Side-chain replacements in a minibinder against Tenacibaculum TonB

A phenylalanine on an open β-strand marks this site on the energy transducer TonB from Tenacibaculum, with helices alongside and lysines close by. The binder is a 91-residue miniprotein. All structures and binding outcomes here are predicted by computer, and none is measured.

Target sequence: MKNIIRRVFILSLLFLTFSISSQNSKEVEIVDETVPFKFLEEVPVFPGCIGSKAEKKACLNKSMQLHIVKYFNIELAENLDLDPGKKRIYIQFKIDKKGLIEDVNVTAPHAKLKEESIRVIKLLPAMIPGKQKGVPVRVAYTLPITFKVKGKKRKNR

Starting binder: MKLLFKIKLPDGGGLLIDSKGRKVILPSDIFEKFEEVEKMSDENWDKFYDELADFLDDFDEDDINEDGEFVEESEKKFRKKFFELYEKYKQ

Predicted structure:
């Protein structure tokens, strides 16, 4: 009888340890999901941006604006023979889980405007990646540009 | 030769770039109103942009601070003109 009681007790202990080891980790699946910037909890951190989450977000927005101001060559558009009217450039890219720029796609009314847009985006520095629920995620970033190409004024004579 | 570029940022703010290459950061409420401008007829849209660009030709480097924003008095003048043109052409 004593040996039977000991064997049952050992089996019960093994059963308890087996149950503990069955805990799953829902964090195992690495998903290449891209989070739209609008829904992002923590934005990418631009170099030199410090402070609270709100301060880092404002700093990213300002840094992006200053980057475009510094590098985008608007004079390029004046030298293109574009048809008059409303034109759009649609810049789309991602900031990956390591804070690097990837997947730059540009729709533009001229190949040279597309090339300039790509050039400007590729000059962006590496960032601290954006986070969702504390986990680094890919972030989608878009820059719609609208501009007018003026028709020639009617100065007949 | 009056090219006026509007660049919208994901947070609702944005940039204007004029035909002289001047780049100015605008308040987000102004860019919200630009969505209504984009709904104008092509003729009114064209006139709005032409007159806004002409108005901006009277501005110089002292009207924009080191952060790329209008100084306070220049922002007031811009807002007044912007909404004047908006009311004129929104029909």
């Amino acid at each position: 009888m004593k040996n039977i009681i000991r064997r049952v007790f050992i089996l019960s202990l093994l059963f308890l340890t087996f149950s503990i080891s069955s805990q799953n980790s829902k964090e195992v699946e690495i998903v290449d999901e891209t989070v739209p910037f609008k829904f992002l909890e923590e934005v990418p951190v631009f170099p030199g941006c410090i402070g609270s989450k709100a301060e880092k977000k404002a700093c990213l927005n300002k840094s992006m604006q200053l980057h475009i101001v510094k590098y985008f060559n608007i004079e390029l558009a004046e030298n293109l023979d574009l048809d008059p009217g409303k034109k759009r450039i649609y810049i789309q890219f991602k900031i990956d889980k390591k804070g690097l720029i990837e997947d730059v796609n540009v729709t533009a009314p001229h190949a040279k405007l597309k090339e300039e847009s790509i050039r400007v985006i590729k000059l962006l520095p590496a960032m601290i990646p954006g986070k969702q629920k504390g986990v680094p995620v890919r972030v989608a970033y878009t820059l719609p540009i609208t501009f007018k190409v003026k028709g020639k004024k009617r100065k007949n004579r | 030769m009056k090219l006026l570029f509007k660049i919208k940022l994901p947070d609702g703010g944005g940039l204007l770039i004029d035909s002289k290459g001047r780049k100015v950061i605008l308040p987000s409420d102004i860019f919200e109103k630009f969505e209504e401008v984009e709904k104008m007829s092509d003729e009114n849209w064209d006139k709005f942009y032409d007159e806004l660009a002409d108005f901006l030709d009277d501005f110089d480097e002292d009207d924009i601070n080191e952060d790329g924003e209008f100084v306070e008095e220049s922002e007031k003048k811009f807002r007044k003109k912007f909404f004047e043109l908006y009311e004129k052409y929104k029909q």

The phenylalanine is target F147. In the starting model, the binder's first strand pairs with target P144 and T146, while its sheet covers the helix bearing target Q65, I68 and V69. Each mutant is compared with the parent, the best design up to that point.

(1) L4→R is expected to reduce affinity. Binder L4, on the first strand, only grazes target T146, F147 and K148, yet with arginine the model finds no reliable binding mode. So little contact does not explain the loss, and the leucine may instead support the binder's own fold.

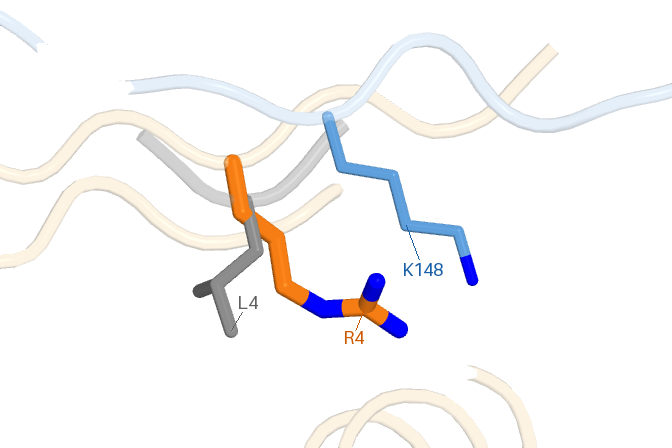
L4→R beside target K148, with the old side chain gray, the new one orange and target residues blue. Only one of the repeated predictions is pictured each time, with dashes for its possible hydrogen bonds; the text follows the consensus of the predictions, so the two can differ.

(2) I7→V leaves predicted affinity about the same. The shorter side chain on the first strand keeps target I145 but no longer reaches I68. That extra reach appears dispensable, and the parent is retained.

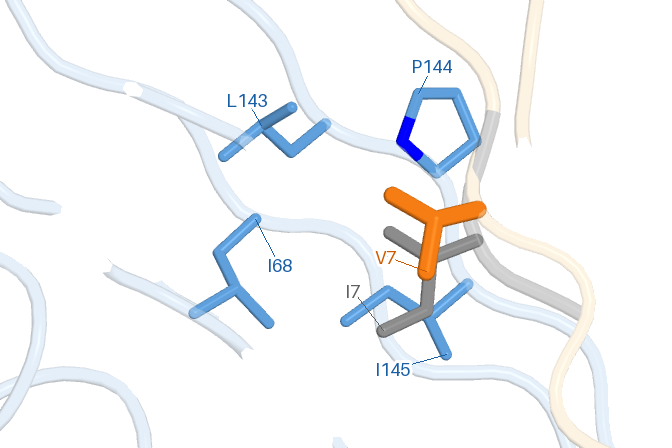
I7→V with target I68, L143, P144 and I145.

(3) K23→F + D57→E + D67→I is more likely to bind, by the model, and becomes the parent. On the binder's third strand, F23 gives up the lysine's hydrogen bond to the backbone of target V69 and lies against both L66 and V69. Binder position 57 stays out of steady contact, and loop residue 67 loses its backbone hydrogen bond to target K62. A ring on a nonpolar patch is a plausible cause, but the three replacements are not separated.

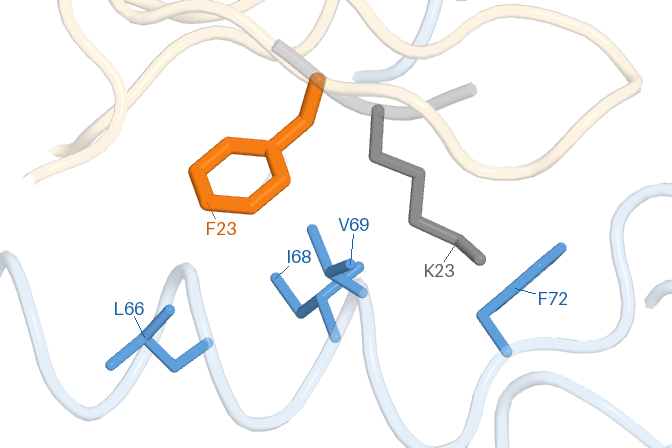
K23→F with target L66, I68, V69 and F72.

(4) With L4→T, predicted affinity decreases. Threonine is uncharged and usually suits strands, yet the complex cannot be placed with confidence. Positive charge alone therefore seems not to explain the sensitivity of this position.

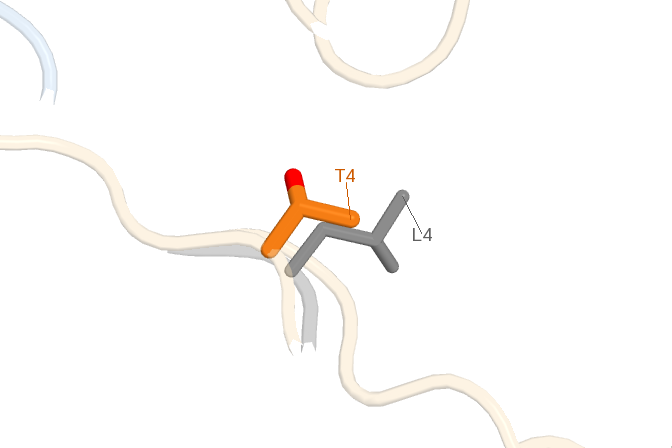
L4→T, with no target residue near enough to be drawn.

(5) D46→L is predicted to weaken binding. In the parent, this aspartate on the binder's second helix forms a salt bridge with target K148. Leucine cannot pair with that charge, which may be why no dependable complex emerges.

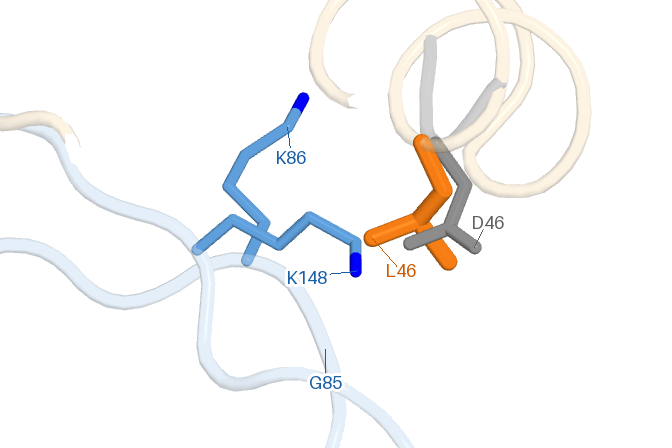
D46→L with target G85, K86 and K148.

(6) L9→F is expected to enhance affinity and is carried forward. The leucine on the binder's first strand rests on target Q65, whereas the ring also reaches M64, I68 and L143. It probably fills the nonpolar space between the target's helix and strand more completely.

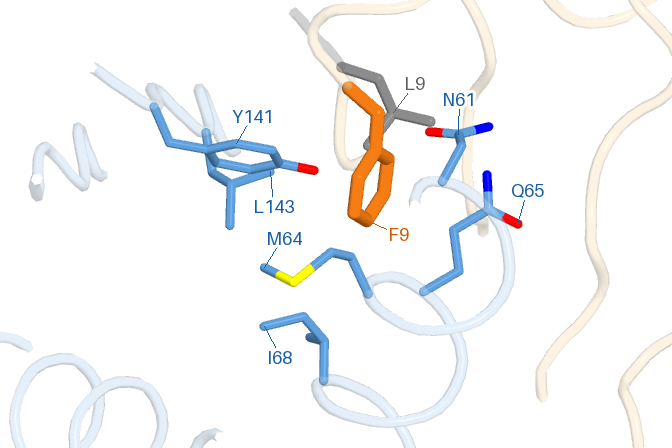
L9→F with target M64, Q65, I68 and L143.

(7) E38→R is less likely to bind, by the model. The glutamate on the binder's first helix forms a salt bridge with target R88, hydrogen-bonds to K86 through the backbone and touches T146. Arginine instead puts a positive charge near R88, likely turning attraction into repulsion.

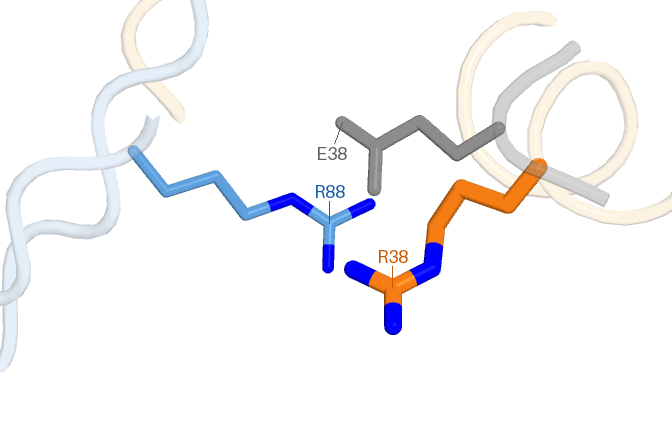
E38→R near target R88, with the old binder superimposed on the new pose.

(8) K8→R + P10→K + S19→T is predicted to weaken binding greatly. In the parent, binder K8 pairs backbones with target P144, loop residue P10 sits against target F37 and Y141, and S19 hydrogen-bonds to target E78. The mutant has no credible docked arrangement. Placing a charge by the aromatic pair may be costly, though any of the three replacements could be responsible.

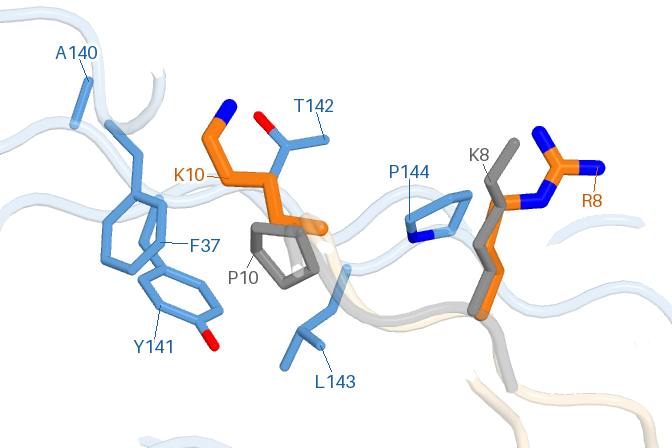
P10→K and K8→R with target F37, Y141, T142 and P144.

(9) For P10→F + D42→F + D46→E, predicted affinity decreases. Binder F10 keeps target F37 and Y141 and adds K57 and N61. On the second helix, F42 merely brushes target K86, and E46 forms a salt bridge with K148. These added contacts do not explain the decline; a loop deprived of its rigid proline is one possibility.

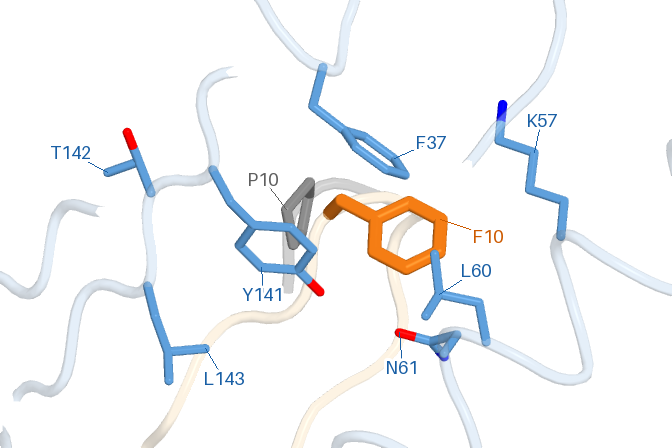
P10→F with target F37, K57, N61 and Y141.

(10) L4→K is expected to reduce affinity sharply. The leucine's light contact with target T146 and F147 gives way to a complex that the model cannot settle. Like arginine and threonine, lysine is more polar than leucine, which fits a structural need for a hydrophobic residue here.

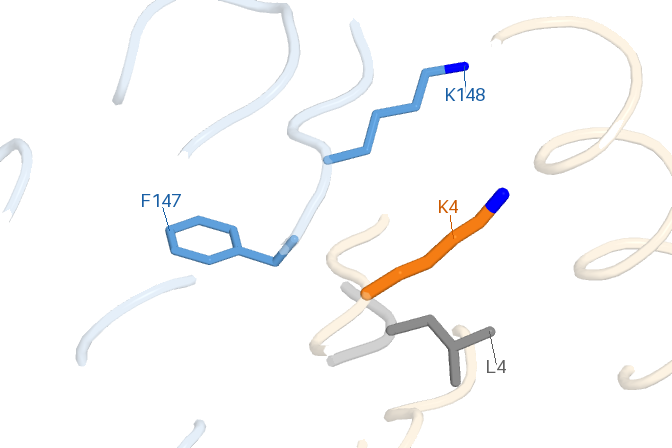
L4→K with target F147 and K148.

(11) L15→M is predicted to strengthen binding, and this mutant takes over as parent. From the binder's second strand, methionine keeps target Q65 and V69 and adds I68, perhaps because its long, flexible chain follows the helix surface. Elsewhere, binder Y49 gains a hydrogen bond to the backbone of target T146, and I67 a backbone hydrogen bond to target K62.

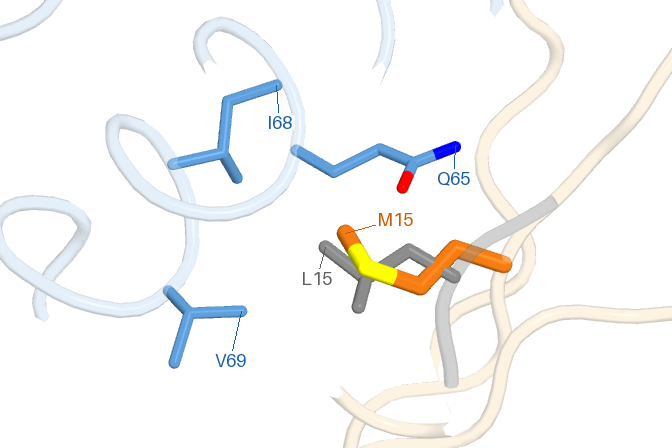
L15→M with target Q65, I68 and V69.

(12) K6→S is less likely to bind, by the model. Backbone pairing between the binder's first strand and target T146 survives, although binder I25 loses touch with target Q65. The contacts at position 6 itself offer no explanation.

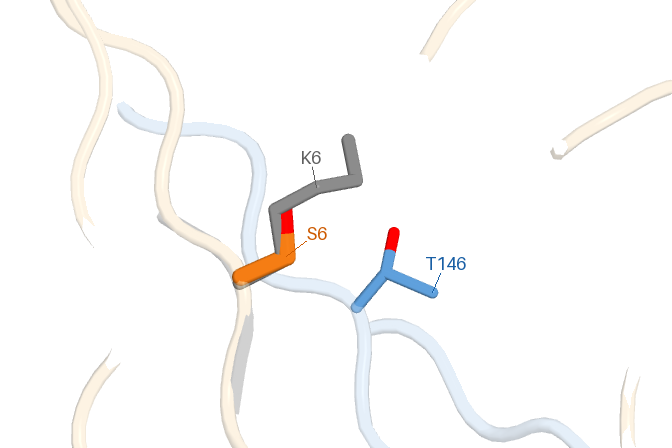
K6→S beside target T146.

(13) With F5→S, predicted affinity decreases steeply. Binder F5 projects from the first strand into a pocket lined by target F72, I74, A77, I145 and F147, which serine scarcely reaches. Binder L3 and I17 also lose contact with target A77 and I74, respectively. The small polar group probably leaves a hydrophobic cavity unfilled.

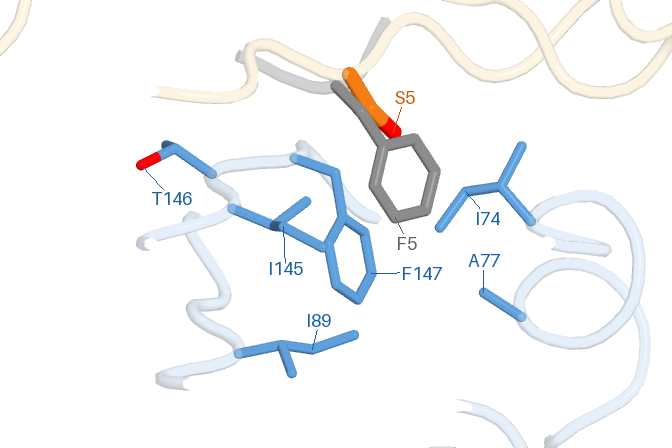
F5→S with target I74, A77, I145 and F147.

(14) F23→M is expected to reduce affinity. Methionine retains target L66 and V69 and adds Q65, while binder Y49 loses its hydrogen bond to target T146. A flat, rigid ring may cover this patch better than a flexible chain, even one that touches more residues.

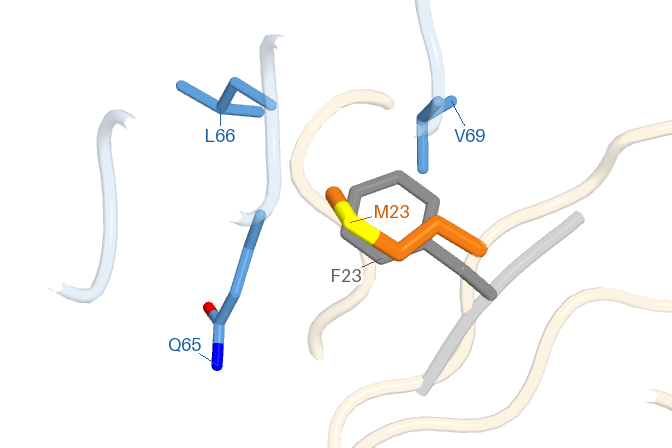
F23→M with target Q65, L66 and V69.

(15) L4→Q + F23→M + D46→Y is far less likely to bind, by the model, and yields no trustworthy complex. It makes binder position 4 polar, removes the ring on target L66 and V69, and takes away an acidic partner of target K148. Each echoes an earlier unfavorable change, but their shares cannot be assigned.

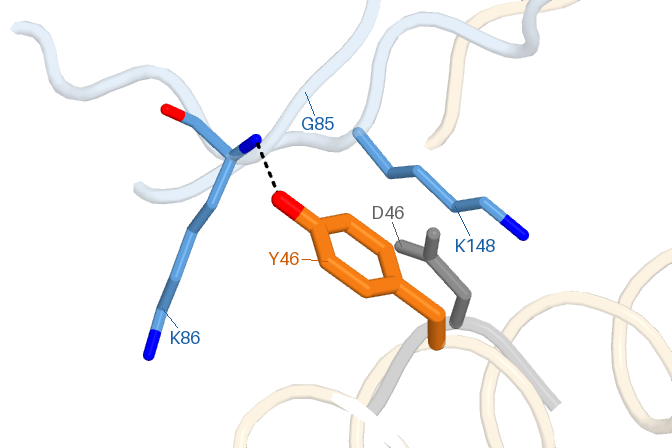
D46→Y with target G85, K86 and K148.

(16) With Y49→W, predicted affinity increases, and the replacement is kept. The tyrosine on the binder's second helix leans on target K148 and hydrogen-bonds to the backbone of T146. Tryptophan forgoes that bond and spreads across T146, F147 and K148, while binder E38 loses contact with T146. Broader coverage of the strand seems to outweigh these losses.

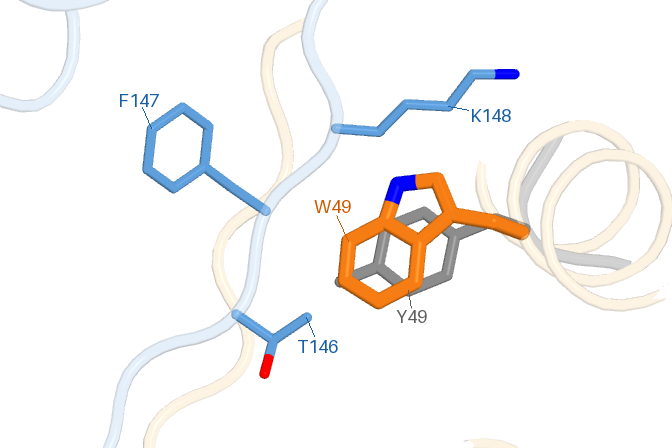
Y49→W with target T146, F147 and K148.

(17) K6→F + F9→V + E38→V is predicted to weaken binding substantially. Binder F6 keeps the backbone pairing and adds side-chain contact with target T146. V9 touches target N61 and Q65 but loses M64 and L143, and V38 forfeits the salt bridges to target K86 and R88. Lost bulk and lost charge are both plausible causes, and neither is isolated here.

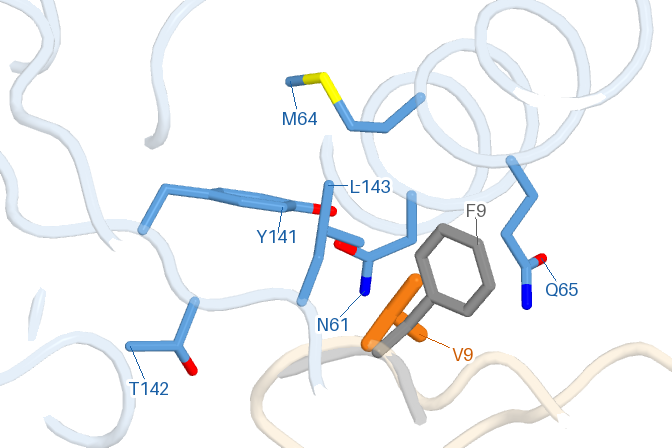
F9→V with target N61, M64, Q65 and L143.

(18) F5→L is expected to leave affinity essentially unchanged, so the parent stays. Leucine loses target A77 but still meets F72, I74, I145 and F147. Set against serine, this suggests that the pocket needs hydrophobic bulk but not necessarily a ring.

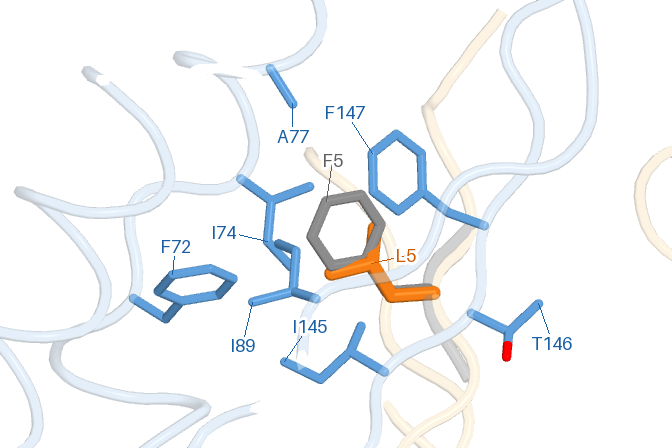
F5→L with target F72, I74, A77, I145 and F147.

The best design overall is mutant 16, which carries L9→F + L15→M + K23→F + Y49→W + D57→E + D67→I. Its interface is modelled with confidence, and it is predicted to be far more likely to bind than the starting design.

Final binder: MKLLFKIKFPDGGGMLIDSKGRFVILPSDIFEKFEEVEKMSDENWDKFWDELADFLEDFDEDDINEIGEFVEESEKKFRKKFFELYEKYKQ

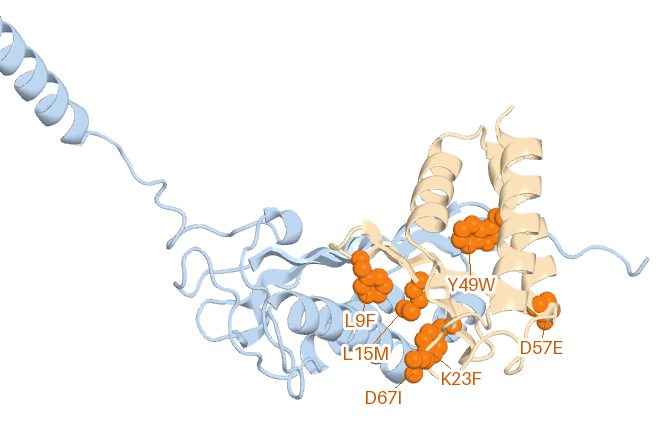
The final complex, with the target pale blue, the binder pale orange and side chains that differ from the start as orange spheres.

The predictions favor a binder that pairs its backbone with target P144 and T146 and fills the adjoining nonpolar surfaces. Binder position 5 needs phenylalanine or leucine in the pocket by target I74 and F147, and position 7 accepts isoleucine or valine against I145. Phenylalanine is preferred at 9, between target M64 and L143, and at 23, over L66 and V69. Methionine at 15 suits target I68, and tryptophan at 49 suits the stretch from T146 to K148. Around this core, the model favors acidic residues at binder 38 and 46, facing target K86, R88 and K148.

Leucine 4 and lysine 6 of the binder are best retained despite their slight side-chain contact, as is proline 10, though it is only ever replaced in combination. The changes to avoid, by these predictions, are polar residues at 4 or 5, a positive charge facing target R88, and loss of the acid at 46. Added contacts alone do not ensure higher predicted affinity.